# A minibinder for the nitrite reductase small subunit

The target was the nitrite reductase (NADH) small subunit from Actinomycetes.

Target sequence: MSTPTPTPTPTLPLPASPDRLWVAACDSDRLTRERGVAVLLPDGSQAAVFRTHDDVLYAVGNIDPFSGAAVISRGIVGDRAGEPTVASPMLKQVFSLRSGRCLDEPDTGLATYAVRLREGVIDVSTRPDEAAT

Starting minibinder: SEEEEEFIEMAVNLLGGFMSPEKRKRLKKFLKEIVEKIGVDRLFELLKDFFNKYPLEENSDDIYEKFYNFVRERVQ

Here is the predicted structure of the unmutated complex.
Amino acid sequence: MSTPTPTPTPTLPLPASPDRLWVAACDSDRLTRERGVAVLLPDGSQAAVFRTHDDVLYAVGNIDPFSGAAVISRGIVGDRAGEPTVASPMLKQVFSLRSGRCLDEPDTGLATYAVRLREGVIDVSTRPDEAAT
Amino acid sequence: SEEEEEFIEMAVNLLGGFMSPEKRKRLKKFLKEIVEKIGVDRLFELLKDFFNKYPLEENSDDIYEKFYNFVRERVQ
């Protein structure tokens, strides 16, 4: 039941706003394990939020960069050697849920977003994490 | 063919993640008919266009009807 931000990944603070802005994606009870939900962000972009089998939450961009389709939230959650993944449902490229990178085409990837559990609600940051190049 | 069946299964899962088994069966039948009519490549492009027109969350329970109408408007 604890769902700390996963990770050895670095904390990725967003711009200097004293509070990050958050959007409610859904009640935690509605997002079942291995499933995703799409969230429309205020700037018109889309995020996909997932819960993995071990109850960890991740958020990535919803647009599949290979097809151009807004379908990542409908992707297939999996695992590759302990790395949580989502596969595009149309073209089957596999992305890390931690980093957003495509595992087999590393120059391409999804944005990642901070996610939190707040009083039974899953929130997603309105702005993506900055990519580490 | 095997590739067509894999594509149809992908499309069923893409469109029908929350659907009852009965609705998934109807969706699969519809997709088979469309593939026979226009081929996999055209259906792939229709799926892309469909999801870009209808962002996913508002489509969850009504997505079948929206997809059906979307296809009928574009396929005779």

All structures and outcomes described here were computed with a structural model and remain unverified by experiment.

## p.Phe18Gln + p.Glu58Gln

This candidate ranked better than the starting design and became the running best. Both substitutions lay in binder loops. Phe18 had rested against target Arg35, which Gln18 only grazed. Glu58 had made no lasting contact, whereas Gln58 brushed target Gly36, Val37, Ala38 and Arg74. A neutral amide may sit more easily than a carboxylate beside that largely nonpolar strand, but neither substitution could be credited alone.

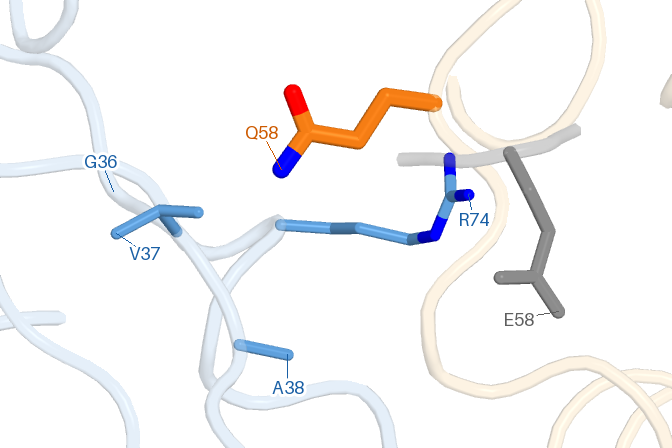
The p.Glu58Gln site by target Gly36, Val37, Ala38 and Arg74, with the old binder laid onto the new pose, the old side chain gray, the new one orange and target residues blue. The close-ups each come from a single predicted structure, whose polar contacts are dashed; the discussion ignores those that don't recur across predictions.

## p.Leu15Ile

Predicted binding was improved, and the substitution was kept. In binder helix 1, Leu15 had no persistent contact with the target, and Ile15 only skimmed target Arg74. So faint a contact hardly explained the gain.

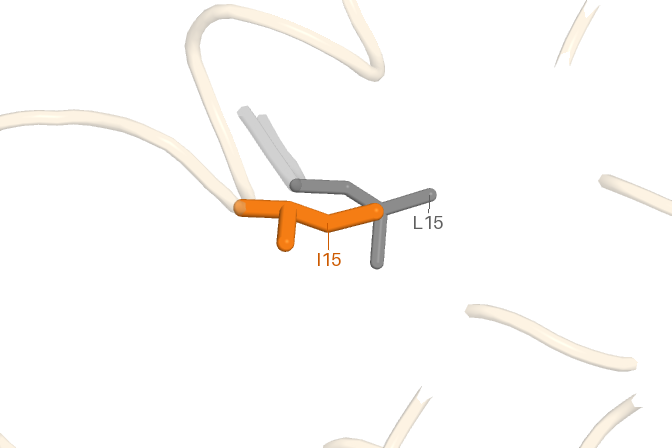
The p.Leu15Ile site, with no target residue near enough to be drawn.

## p.Phe44Met + p.Glu57Asp

The calculation strongly disfavored this pair. Phe44, in binder helix 3, had lain against target Met90 and Leu91, while the backbone of binder loop residue Glu57 hydrogen-bonded to target Arg74. The candidate could not be placed reliably on the target, so there were no new contacts to interpret. Losing the aromatic ring or shortening the acid could each have contributed.

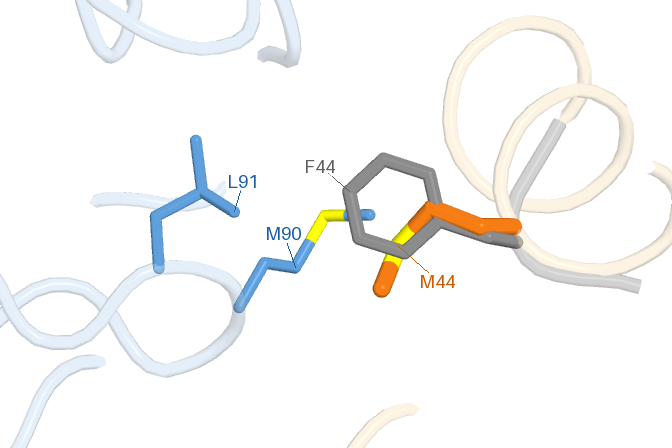
The p.Phe44Met site beside target Met90 and Leu91.

## p.Phe44Leu

This candidate ranked far worse than the running best. Leu44 still reached target Met90 but lost Leu91, suggesting that the broad phenyl ring was needed to cover both. The binder loop also rearranged: Gln58 gained hydrogen bonds to target Ala70, Ser73 and Arg74 but left Val37, Leu56 left target Ala38, and Glu57 lost its bond to Arg74.

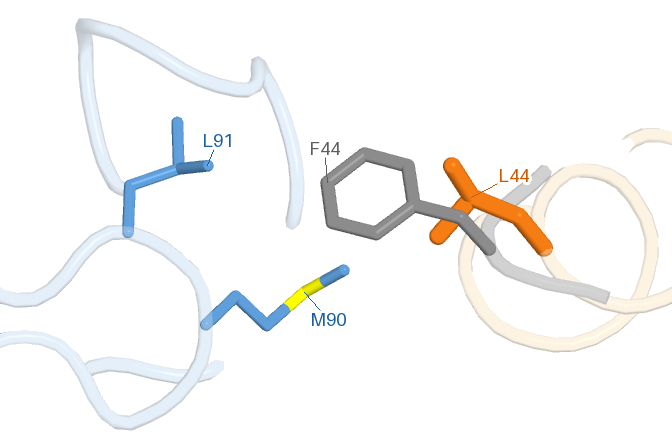
The p.Phe44Leu site beside target Met90 and Leu91.

## p.Gly17Gln

The substitution was predicted to be beneficial and joined the running best. Gly17, in the loop after binder helix 1, had offered the target no stable contact. Gln17 lay against target Arg74 and hydrogen-bonded to its backbone, and the backbone of binder Ile15 gained a hydrogen bond to the same arginine. A long, neutral side chain with a polar tip seemed well suited to providing both surface contact and a bonding partner.

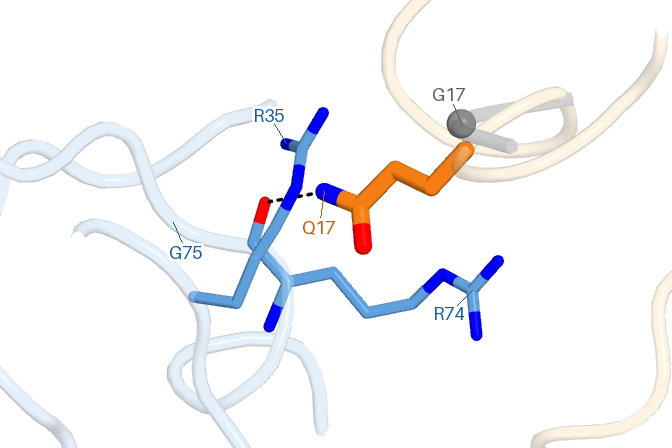
The p.Gly17Gln site with target Arg35, Arg74 and Gly75.

## p.Leu47Tyr + p.Ser60Asp

Together these were predicted to be highly deleterious. Leu47, in binder helix 3, had pressed against target Met90, while Ser60, in helix 4, had no regular partner on the target. No trustworthy binding arrangement emerged. A bulky phenol might have crowded the methionine, although the pairing left the cause open.

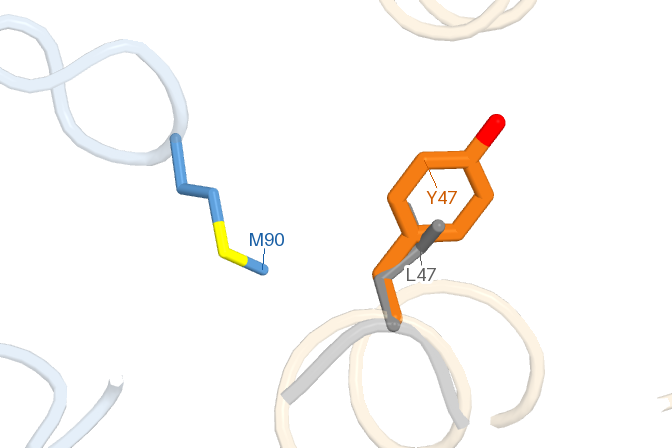
The p.Leu47Tyr site next to target Met90.

## p.Leu14Met

Predicted binding was sharply reduced. Leu14, in binder helix 1, nestled among target Val71, Arg74, Pro89 and Met90, with its backbone hydrogen-bonded to Arg74. Met14 kept all of this, and the only visible loss was the bond from binder Ile15 to Arg74. The contacts said little about so large a penalty, though branched leucine may fit this site more precisely than flexible methionine.

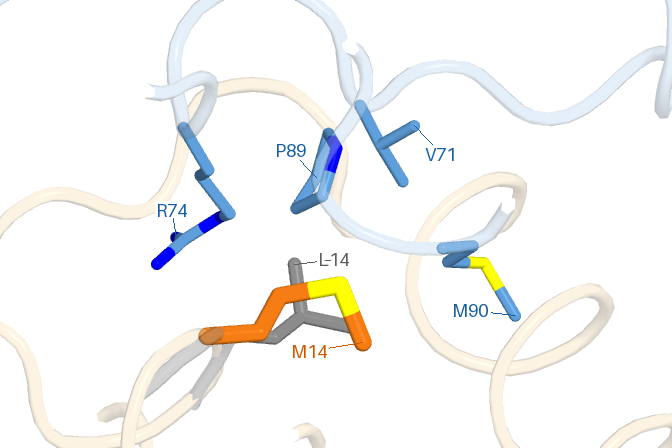
The p.Leu14Met site among target Val71, Arg74, Pro89 and Met90.

## p.Gln58Glu + p.Ile63Asn

This pair fell far below the running best in rank. Restoring glutamate in the binder loop removed the contact Gln58 had by then made with target Val37, and Asn63, in helix 4, lost the light touch of Ile63 on target Arg74. Binder Ile15 and Glu57 both lost their backbone bonds to Arg74, although Glu57 now leaned on it and binder Lys48 reached target Gly68. The result was consistent with a preference for neutral Gln58, without isolating it.

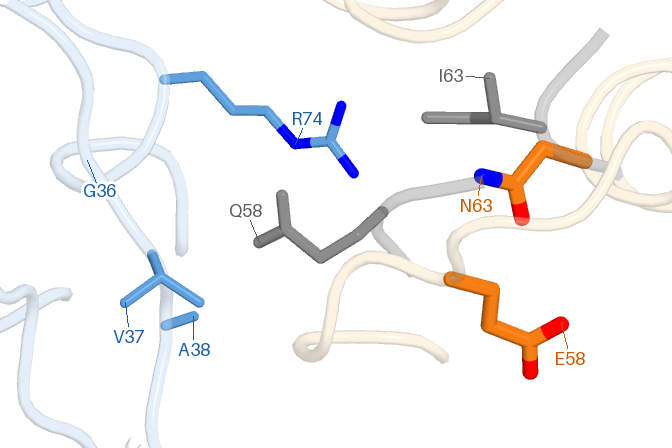
The p.Gln58Glu + p.Ile63Asn candidate, with target Gly36, Val37, Ala38 and Arg74.

## p.Leu14Ala

Alanine was predicted to diminish binding greatly. Ala14 retained the backbone bond to target Arg74 and the contact with Pro89, but no longer lay against Val71, Arg74 or Met90, presumably leaving the site underfilled. Binder Ile15 and Glu57 lost their bonds to Arg74, and Gln17 stopped resting on it. New contacts from binder Phe51 to target Met90, and from Gln58 to the target backbone at Gly36 and Ser73, did not compensate.

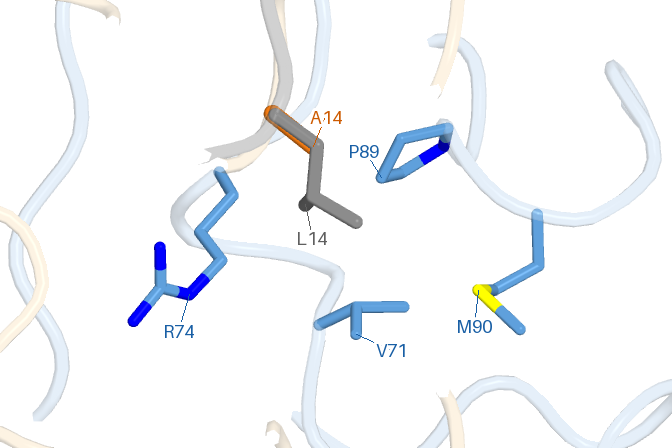
The p.Leu14Ala site among target Val71, Arg74, Pro89 and Met90.

## p.Phe51Met

The calculation heavily disfavored this substitution. Phe51, in binder helix 3, spanned target Val71 and Arg74, whereas Met51 held only Val71. The backbone bond from binder Glu57 to Arg74 also disappeared. An aromatic face makes a good partner for an arginine side chain, and methionine probably could not supply the same flat surface.

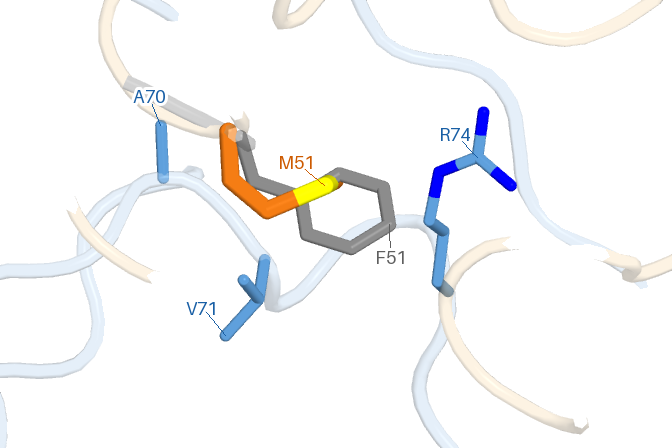
The p.Phe51Met site with target Ala70, Val71 and Arg74.

## p.Met10Tyr

Predicted binding dropped steeply. Met10, in binder helix 1, lay against target Met90 in the running best, and with Tyr10 the model found no convincing placement for the binder. A rigid phenol may have been too large for a space to which methionine could adapt.

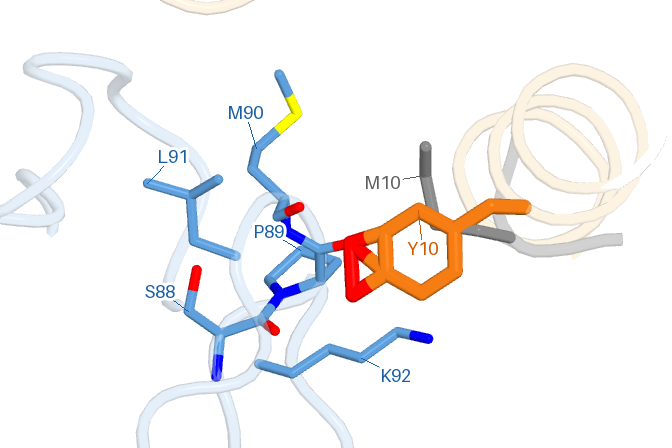
The p.Met10Tyr site along target Ser88, Pro89, Met90, Leu91 and Lys92.

## p.Gln17Asp + p.Pro55Arg

The combination ranked much worse. Asp17 formed a salt bridge with target Arg35 but gave up the glutamine's contact and hydrogen bond with Arg74. In the loop after binder helix 3, Pro55 had sat against target Gln46, which Arg55 scarcely reached. Binder Ile15 and Glu57 lost their bonds to Arg74, and Gln58 left target Val37. Whichever substitution was responsible, the salt bridge apparently could not offset these losses.

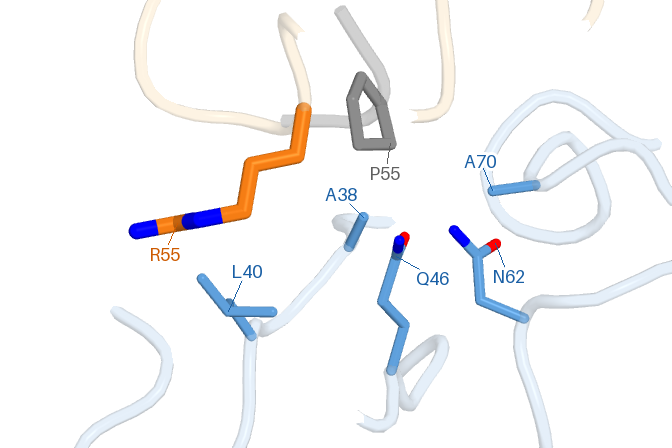
The p.Pro55Arg site with target Ala38, Leu40, Gln46, Asn62 and Ala70.

## p.Pro55Tyr + p.Ser60Asp

This pair was predicted to be neutral and was not carried forward. Tyr55 kept the proline's contact with target Gln46 and extended to Ala70. Asp60, unlike the serine, formed a salt bridge with target Arg74. Binder Lys48 also reached target Gly68, while Glu57 lost its bond to Arg74, so gains and losses may have cancelled. The tolerance of Asp60 here made Tyr47 the likelier cause of the earlier p.Leu47Tyr + p.Ser60Asp result.

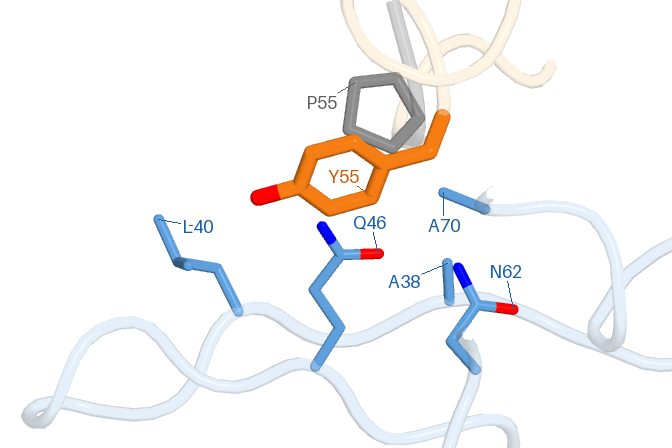
The p.Pro55Tyr site with target Ala38, Leu40, Gln46, Asn62 and Ala70.

## p.Pro55Tyr + p.Asn59Asp

Predicted binding was essentially unchanged, and the running best stood. Tyr55 again lay against target Gln46 and Ala70, while binder loop position 59 made no sustained contact as either asparagine or aspartate. There seemed to be room for an aromatic ring at position 55, but no evident reward for it.

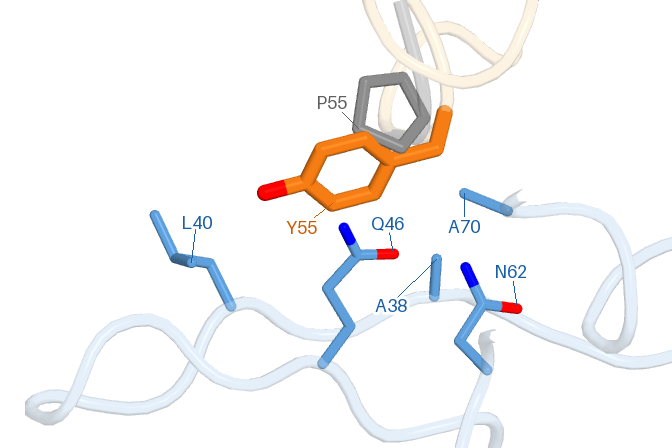
The p.Pro55Tyr site in this pairing, with target Ala38, Leu40, Gln46, Asn62 and Ala70.

## p.Ile8Val + p.Asn59Asp

The candidate ranked about level with the running best and was not adopted. Neither position 8, in binder helix 1, nor loop position 59 engaged the target consistently before or after. Modest changes away from the contact surface plausibly mattered little.

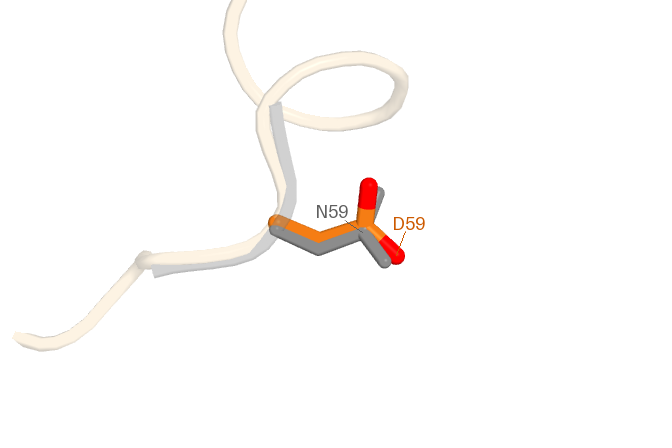
The p.Asn59Asp site, with no target residue close enough to be shown.

## p.Ile15Val + p.Pro55Asp

A large reduction in binding was predicted. Val15 only grazed target Arg74, losing the backbone bond that Ile15 had made. Asp55 exchanged the proline's contact with target Gln46 for a hydrogen bond to Asn62. Further along the binder loop, Leu56 left target Val39, Glu57 lost its bond to Arg74, and Gln58 left Val37. Replacing rigid proline with a small acid may have unsettled the loop, but the valine's share could not be separated.

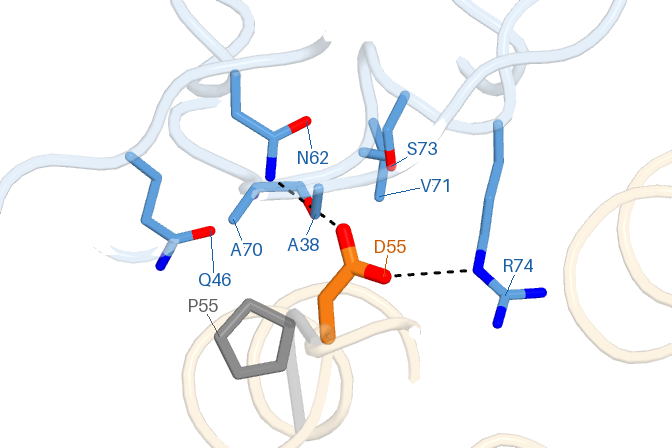
The p.Pro55Asp site with target Ala38, Gln46, Asn62, Ala70, Val71, Ser73 and Arg74.

## p.Leu14Asn

Asparagine was predicted to be severely deleterious. Where binder Leu14 had fitted among target Val71, Arg74, Pro89 and Met90, Asn14 yielded no dependable model of the complex. Burying an amide in this largely nonpolar site would probably be costly. Taken with the methionine and alanine results, this suggested that leucine's size, shape and hydrophobicity all mattered.

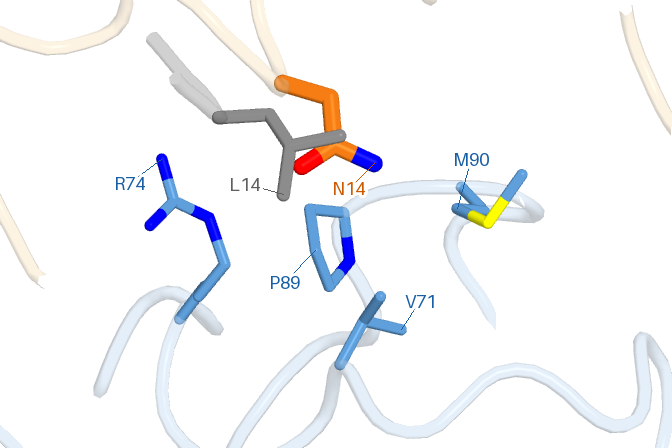
The p.Leu14Asn site among target Val71, Arg74, Pro89 and Met90.

## p.Phe51Tyr

This substitution ranked far worse than the running best. Like Met51, Tyr51 kept target Val71 but lost Arg74. The binder loop shifted too: Leu56 left target Ala38, Glu57 lost its bond to Arg74, and Gln58 traded target Val37 for Ala38 and hydrogen bonds to Ala70 and Ser73. Aromaticity alone appeared insufficient, perhaps because the hydroxyl kept the ring from seating as phenylalanine did.

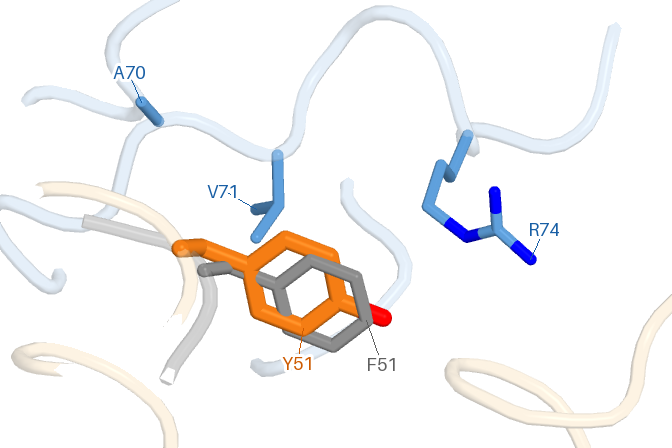
The p.Phe51Tyr site with target Ala70, Val71 and Arg74.

## The final design

The best design carried p.Leu15Ile + p.Gly17Gln + p.Phe18Gln + p.Glu58Gln. It ranked far better than the starting design, and its interface was predicted with confidence.

Final sequence: SEEEEEFIEMAVNLIGQQMSPEKRKRLKKFLKEIVEKIGVDRLFELLKDFFNKYPLEQNSDDIYEKFYNFVRERVQ

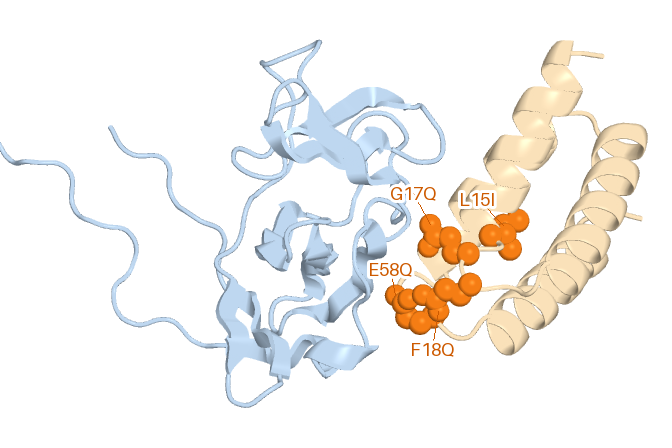
The whole final complex, with the target pale blue, the binder pale orange and the side chains that differ from the start as orange spheres.

## What this target wants from a binder

The predictions favored a closely fitted hydrophobic surface over target Val71, Pro89, Met90 and Leu91. On the binder, that meant leucine at position 14 and phenylalanine at 44 and 51, where even conservative replacements were strongly disfavored. Methionine at 10 and, less certainly, leucine at 47 were preferred to tyrosine beside target Met90.

Target Arg74 was the polar hub, bonded to the backbones of binder Leu14, Ile15 and Glu57 and flanked by Phe51 and Gln17. The calculation favored isoleucine at 15 and a long, neutral amide at 17. Glutamines at 18 and 58 were favored as a pair.

At the rim, binder Pro55, Leu56 and Gln58 covered target Gln46, Ala38, Val39 and Val37. Binder Lys48 lay against target Ala69, and Asn52 bonded to the backbone of Gly68 and Ala70, though neither binder residue was varied. Tyrosine at 55, valine at 8 and aspartate at 59 or 60 were tolerated in the pairs tried, without predicted benefit.

The predictions argued against shrinking, enlarging or adding polarity to the central hydrophobic side chains, and, more tentatively, against charge at 17, 55 or 58. They also gave no support to trading close packing and the bonds around target Arg74 for new salt bridges or hydrogen bonds elsewhere.